# Fitting a nanobody to a mixed polar and nonpolar surface

Threonines, glutamines and a glutamate share this site with valine, isoleucine and methionine, across several strands and their neighboring loops. A binder must cover the greasy groups while replacing the hydrogen bonds that the polar ones make with water.

The target is a DUF4625 domain-containing protein from Adhaeribacter aerolatus, possibly just one domain of it. All structures and binding effects here come from computation, with nothing measured at the bench.

Target sequence: MYLLVACKKDDKVYPIKTYLIESNEQITKMDNNWTDYLTKEIQIVKGNKSVHISLDMSATGVEGTPEIAFRAKVGTQYSNPSLVKWVTYNALEKPHAEFLIENVAAGKYDIGIQWKAITGSITTSQFHQSDSYNRVFIVEYPRN

Starting nanobody: EVQLVESGGGLVQAGGSLRLSCVASGITIEKATMAWYRQPPGNERDWVATIYKDSTRAADSVKGRFTVSRDNAKNTLYLQMNSLEPEDTATYYCWDLGYRIWGQGTLVTVSS

Here is the predicted structure of the unmutated complex.
């Protein structure tokens, strides 16, 4: 597909839908199973859409230098994973990852990020500074 | 202000048992991820055990001997240490992973 998003004049009347999921709770991943991190039930009204999912996280590693896998999901469609390794013992790291899931049919889906601890564990930060970001940003692109 | 205060350290014979306490203030430990770390003399801090909600994990070196738990009503984290060995000699710290706050530590010395 050559046009991920083609901005034709008629395409300007289709809204780009965005969704934000934030958490200021400590959330810990310590098992080697894919589970939901931050997801939201979203209605996709027209089919054949692309969904862009972004992750910003601030998290502390436990058990030395953990390795965590992240992937996006749209219902039962999954992106390829992105692996992040904490390289310094007990480090605070700020992973960022972006995913694209194409060919999404009309329907109601849980959309967001899954995670899996390959080794060790991480805990999301609960800073009360203005820049403490644990969030998933979701963009529903218009149809081709 | 978040504070963590450890207690319960001391001198104990090999094979003995000891329970450490960590009293938290300024946070609710029920909602926190808490851990115990230890620093043997002359070494780096090592992870010992973690508790998050109803889940716990422990380092291989202490698994089966050490148990982390908490009393939410007392806002207190515990480390039950059984079958102590001389290599368990260390200063033990409690740690809130979300706020990244350490306590002052409590010394455990295990004699032969």
């Amino acid at each position: 597909m050559y046009l991920l998003v083609a901005c034709k004049k008629d395409d300007k009347v289709y809204p780009i839908k965005t969704y934000l999921i934030e958490s200021n709770e400590q959330i810990t991943k310590m098992d080697n199973n894919w589970t939901d991190y931050l997801t939201k039930e979203i209605q996709i009204v027209k089919g054949n859409k692309s969904v862009h999912i972004s992750l910003d996280m601030s998290a502390t590693g436990v058990e030395g230098t953990p390795e965590i896998a992240f992937r996006a999901k749209v219902g039962t469609q999954y992106s390829n994973p992105s692996l992040v390794k904490w390289v310094t013992y007990n480090a605070l790291e700020k992973p960022h990852a972006e995913f694209l899931i194409e060919n999404v049919a009309a329907g109601k889906y849980d959309i967001g990020i899954q995670w899996k601890a390959i080794t060790g564990s991480i805990t999301t930060s609960q800073f009360h500074q203005s820049d403490s970001y644990n969030r998933v940003f979701i963009v529903e692109y218009p149809r081709n | 202000e978040v504070q963590l205060v450890e207690s319960g350290g001391g001198l104990v014979q090999a094979g003995g048992s000891l329970r450490l306490s960590c009293v938290a203030s300024g946070i609710t430990i029920e909602k926190a991820t808490m851990a115990w770390y230890r620093q043997p003399p002359g070494n780096e801090r090592d992870w010992v055990a973690t508790i998050y909600k109803d889940s716990t994990r422990a380092a291989d070196s202490v698994k089966g001997r050490f148990t982390v738990s908490r009393d939410n009503a007392k806002n207190t984290l515990y480390l039950q240490m059984n079958s102590l060995e001389p290599e368990d000699t260390a200063t033990y710290y409690c740690w809130d992973l979300g706020y990244r706050i350490w306590g002052q530590g409590t010394l455990v010395t295990v004699s032969s």

Numbering runs sequentially along each chain rather than following an antibody scheme. Every mutation is in the nanobody, and each candidate is compared with the parent sequence, the best design so far.

## 1. Arg57 to Val, Leu97 to Tyr

What is the effect of these mutations on binding?

Prediction: Negative.

In the parent sequence, CDR2's Arg57 forms a salt bridge with target Glu63 and contacts Met30, while CDR3's Leu97 rests against target Val62 and Thr123. Valine cannot make that bridge, and tyrosine adds bulk. The candidate has no reliable pose, and either mutation could be responsible.

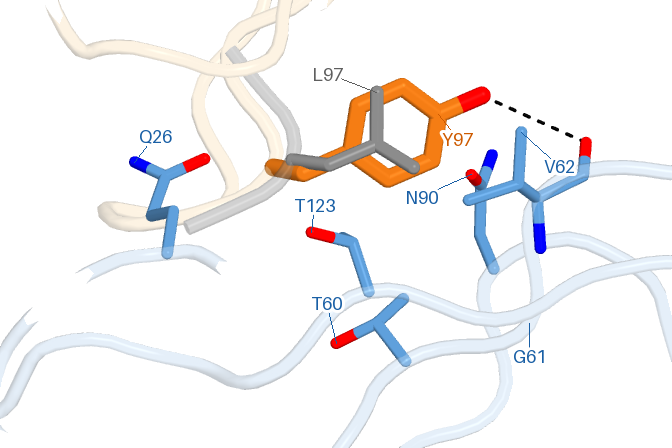
Leu97 to Tyr near target Thr60, Val62 and Thr123, with the old side chain gray, the new one orange and target residues blue. These views use one predicted model apiece and draw its polar contacts as dashes; only those that persist from model to model count as bonds in the text.

## 2. Ala32 to His, Arg57 to Lys

After these mutations, does the nanobody bind more or less avidly?

Prediction: More avidly, it seems.

Ala32 in CDR1 only grazes target Gln26, whereas histidine lies against it and forms a hydrogen bond. Lys57 keeps the salt bridge to target Glu63, though it loses arginine's hydrogen bond to the Met30 backbone. The mutations share the credit, and both enter the parent sequence.

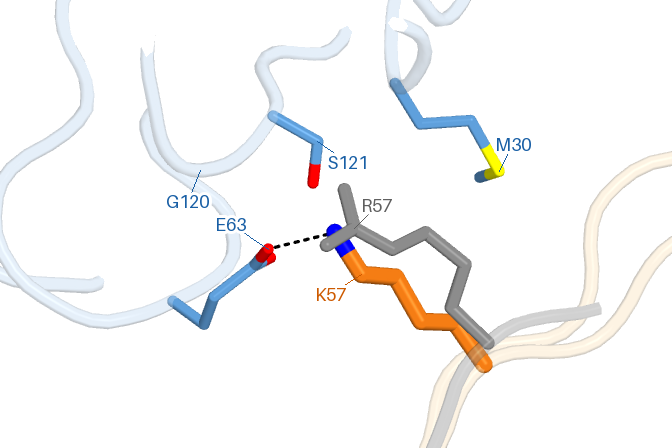
Arg57 to Lys beside target Met30 and Glu63.

## 3. His32 to Asn, Tyr52 to His

Can this candidate out-bind the parent sequence?

Prediction: No, it falls short.

Asn32 still touches target Gln26 but loses the hydrogen bond. In CDR2, Tyr52 covers target Ile27 and Thr28, while the smaller histidine reaches only Thr28. Either loss could matter.

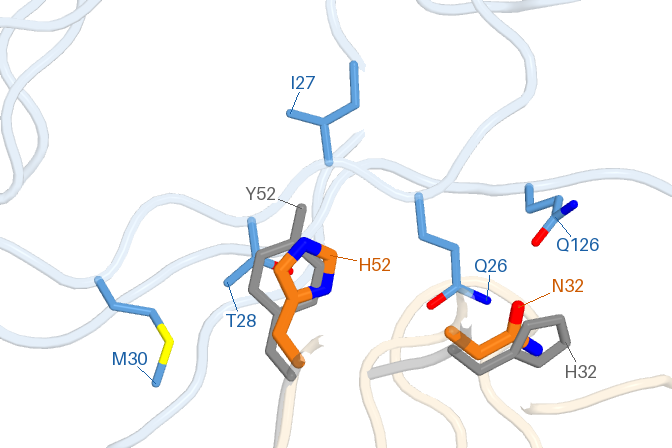
Tyr52 to His and His32 to Asn, with target Gln26, Ile27 and Thr28.

## 4. Thr33 to Asn

What is the net effect on binding of this CDR1 mutation?

Prediction: A large net loss.

Thr33 hydrogen-bonds to target Thr28, leans on Thr123 and binds Gln26 through its backbone. Asparagine's side chain hydrogen-bonds to each of these, but the packing on Thr123 goes, as does the bond from binder His32 to Gln26. The longer amide may fit poorly despite its extra bonds.

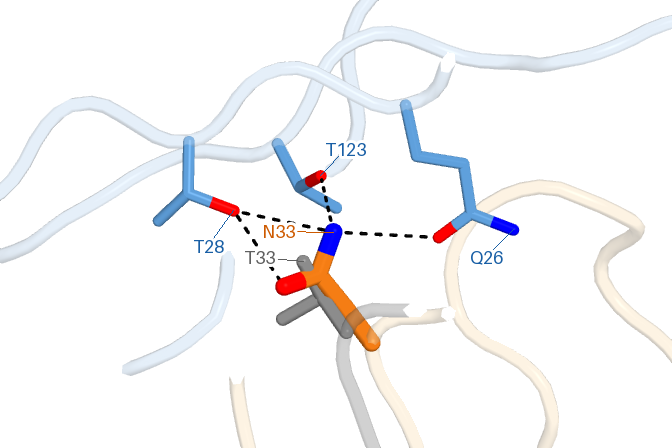
Thr33 to Asn among target Gln26, Thr28 and Thr123.

## 5. Tyr52 to Thr, Leu97 to Trp

How do these mutations affect binding?

Prediction: Strongly negative.

Threonine removes the ring that covers target Ile27 and Thr28. Tryptophan puts a bulky ring system where leucine fits against target Thr60, Val62 and Thr123. Lost coverage and crowding are both plausible, but the model finds no dependable pose to examine.

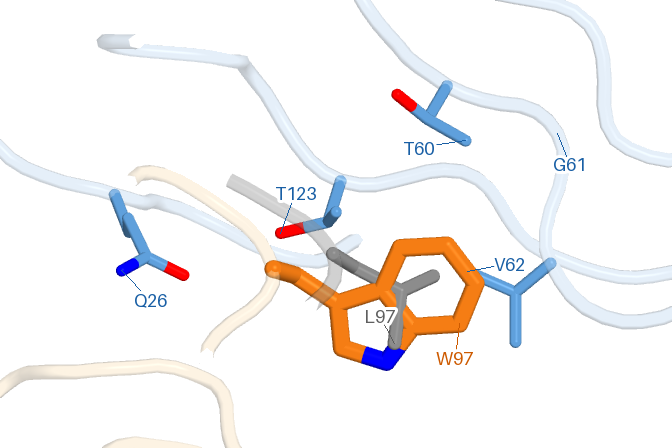
Leu97 to Trp near target Thr60, Val62 and Thr123.

## 6. Arg100 to Met

With this CDR3 mutation, is binding more or less avid?

Prediction: Less avid, it seems.

Arg100 hydrogen-bonds to target Thr60 and the Asn90 backbone while lying against Leu92. Methionine keeps only the Leu92 contact, so it probably gives up polar anchoring with little in return.

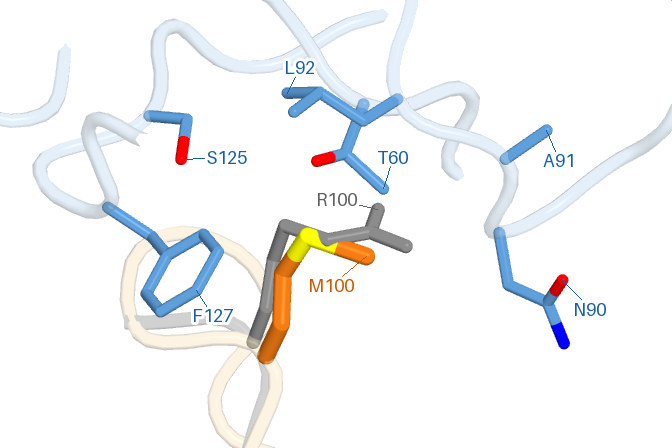
Arg100 to Met beside target Thr60, Asn90 and Leu92.

## 7. Tyr52 to Phe

Can the phenylalanine candidate out-bind the parent sequence?

Prediction: No, it binds less well.

Without its hydroxyl, the ring leaves target Ile27 and Thr28 for Met30. Tyrosine shows no hydrogen bond here, so the cost may lie in how the ring sits.

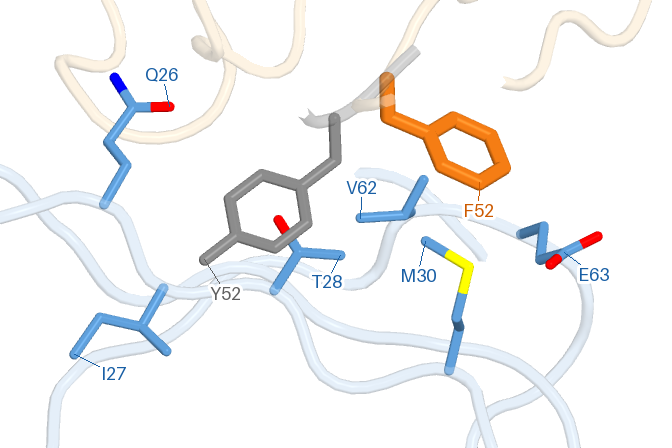
Tyr52 to Phe near target Ile27, Thr28 and Met30.

## 8. Thr33 to Tyr, Asp96 to Leu

What do these mutations do to binding overall?

Prediction: They bring a large net loss.

Tyrosine is much bigger than the threonine beside target Thr28 and Thr123. In CDR3, leucine cannot reproduce Asp96's hydrogen bond to target Gln26. No credible pose emerges, and the two effects cannot be separated.

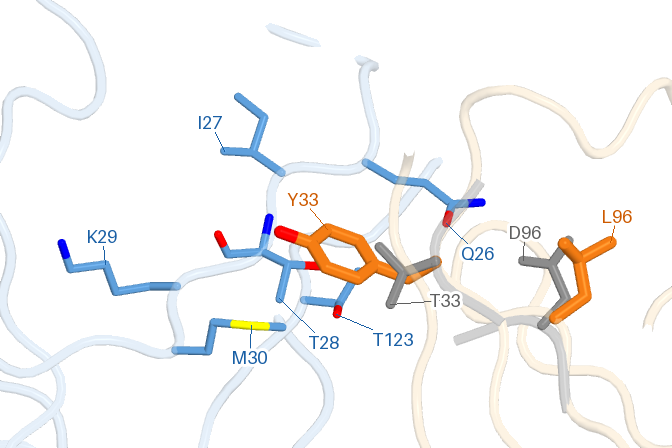
Thr33 to Tyr and Asp96 to Leu, laid onto the parent's pose near target Gln26, Thr28 and Thr123.

## 9. Thr33 to Ser

What is this mutation's effect on binding?

Prediction: Positive.

Serine preserves threonine's contacts with target Gln26, Thr28 and Thr123, and adds a hydrogen bond to Thr123. Dropping the methyl group may let the hydroxyl settle between the target's threonines. Ser33 joins the parent sequence.

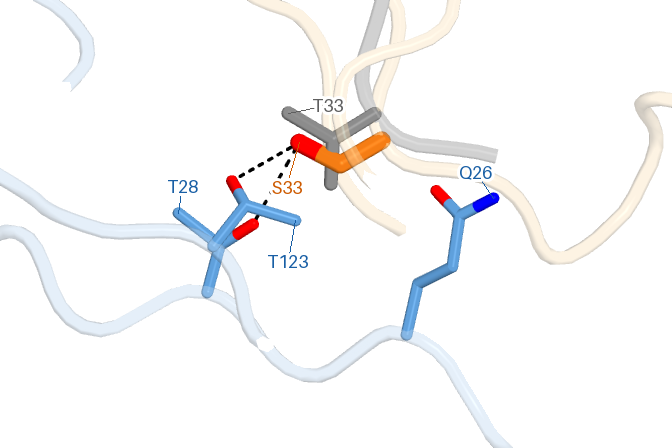
Thr33 to Ser among target Gln26, Thr28 and Thr123.

## 10. Leu97 to Ile

Does the nanobody bind more or less avidly with isoleucine?

Prediction: More avidly, it appears.

In the current parent, leucine touches target Val62 and Thr123, and isoleucine reaches Thr60 as well. The two are the same size, so branching closer to the backbone probably suits this patch of methyl groups. Ile97 is carried forward.

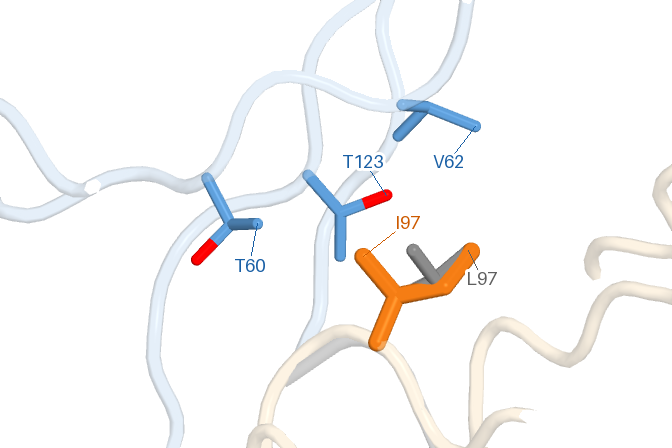
Leu97 to Ile against target Thr60, Val62 and Thr123.

## 11. Tyr52 to Phe, Gly98 to Arg

Can this pair of mutations beat the parent sequence for binding?

Prediction: No, it falls far short.

Gly98 in CDR3 uses its backbone to hydrogen-bond with target Gln26 and Gln126. The candidate docks differently: Arg98 pairs with target Asp56 and His96, while Phe52 leaves Ile27 and Thr28 for target His52, Leu100 and Tyr141. Arginine may not fit the original pose, though Phe52 is already unfavorable alone.

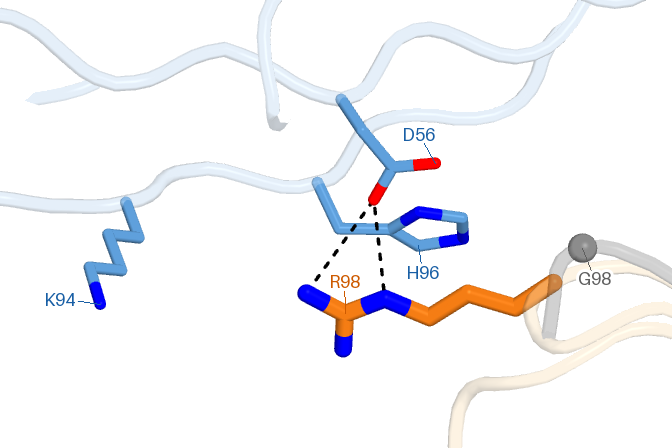
Gly98 to Arg near target Asp56 and His96, with the old binder laid onto the new pose.

## 12. Ile97 to Tyr

What is the net effect on binding of tyrosine here?

Prediction: A large net loss.

Tyrosine keeps target Thr60 and Val62 but trades Thr123 for Asn90. Elsewhere, binder Tyr52 loses target Ile27, and binder Lys57 loses target Met30. The ring seems to unsettle the wider interface, despite a new backbone hydrogen bond to target Thr60.

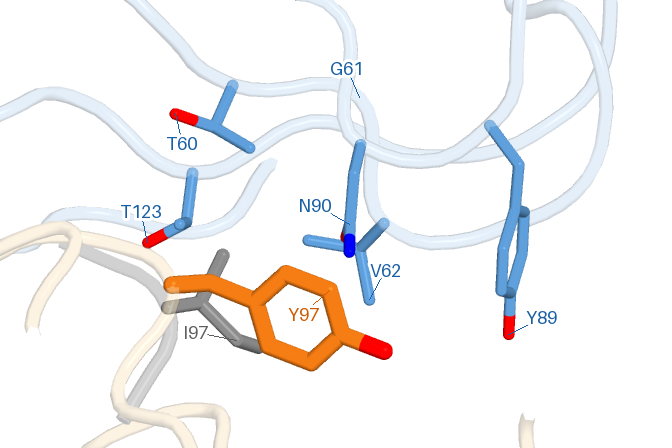
Ile97 to Tyr among target Thr60, Val62, Asn90 and Thr123.

## 13. Trp95 to Ser, Arg100 to Trp

What effect do these CDR3 mutations have on binding?

Prediction: Roughly neutral.

Trp95 spans target Thr60, Val62, Tyr89 and Asn90, while serine makes no lasting contact. Trp100 gives up arginine's hydrogen bonds and lies against target Asn90 and Phe127. Binder His32 also loses its target contacts. The new ring may compensate, but the contacts do not fully explain the tie. The parent sequence stays.

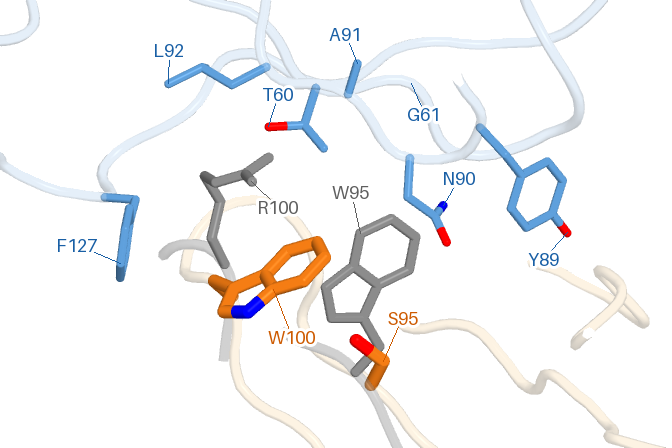
Arg100 to Trp and Trp95 to Ser, with target Thr60, Tyr89, Asn90 and Phe127.

## 14. Lys57 to His

After this mutation, is binding more or less avid?

Prediction: Much less avid, it seems.

Lys57 lies along target Met30 and forms the salt bridge to Glu63. Histidine is shorter and mostly uncharged at neutral pH, so it probably cannot sustain that pairing. The model cannot place this candidate with confidence.

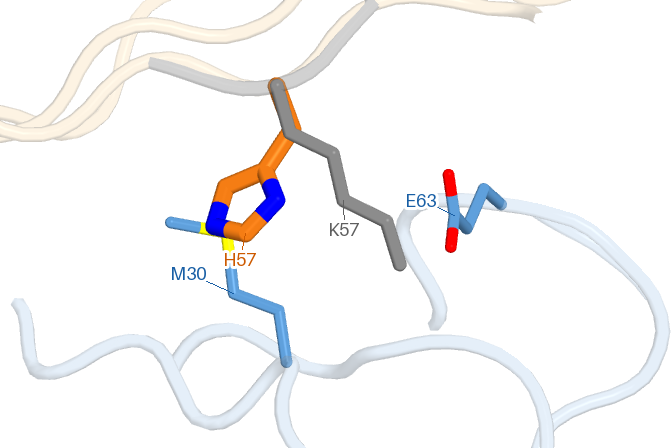
Lys57 to His, laid onto the parent's pose beside target Met30 and Glu63.

## 15. Ile97 to Ser

Can the serine candidate out-bind the parent sequence?

Prediction: No, it falls short.

Serine hydrogen-bonds to target Thr123 but gives up isoleucine's packing on Thr60, Val62 and Thr123. Binder Gly98 also loses its bond to target Gln26. The polar gain apparently cannot repay these losses.

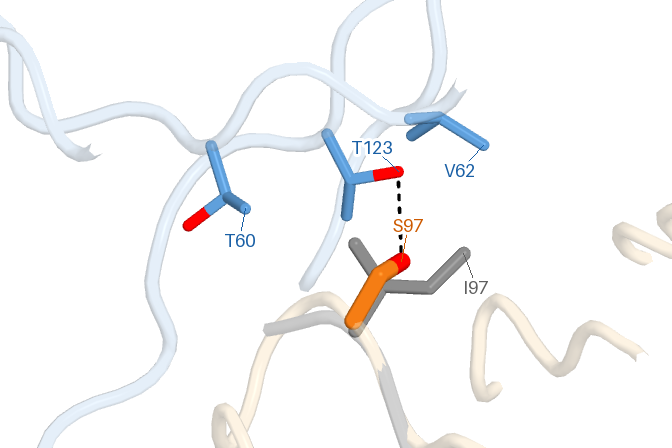
Ile97 to Ser near target Thr60, Val62 and Thr123.

## What this target wants

The best design is candidate 10, carrying Ala32 to His, Thr33 to Ser, Arg57 to Lys and Leu97 to Ile. It is predicted to bind far better than the starting nanobody, with a confidently modelled interface.

Final nanobody: EVQLVESGGGLVQAGGSLRLSCVASGITIEKHSMAWYRQPPGNERDWVATIYKDSTKAADSVKGRFTVSRDNAKNTLYLQMNSLEPEDTATYYCWDIGYRIWGQGTLVTVSS

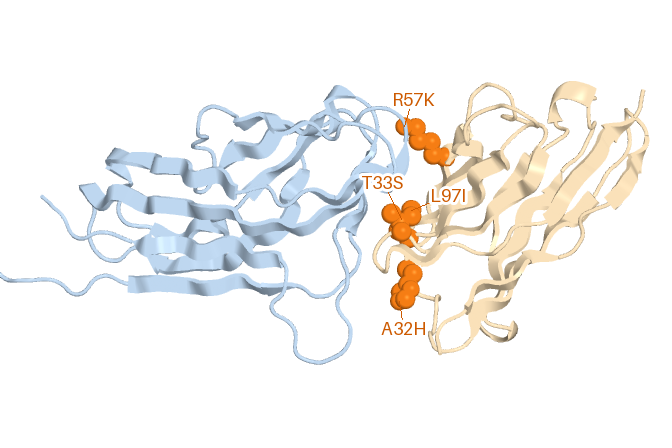
The final complex, with the target pale blue, the binder pale orange and side chains that differ from the start as orange spheres.

The predictions favor a small hydroxyl at binder position 33, between target Thr28 and Thr123, and a medium-sized, branched hydrocarbon at 97, against target Thr60, Val62 and Thr123. They also favor a long, positive side chain at 57 for target Glu63, and tyrosine at 52 over target Ile27 and Thr28.

Binder His32, Asp96 and the Gly98 backbone supply hydrogen bonds to target Gln26, though none is tested alone. Binder Trp95 and framework residues Tyr37 and Trp102 cover the area around target Tyr89. At binder position 100, arginine is preferred to methionine, while tryptophan ties when paired with Ser95.

The predictions argue against larger side chains at 33, aromatic rings or serine at 97, and short, uncharged residues at 57. An added hydrogen bond appears to help here only when the surrounding packing survives.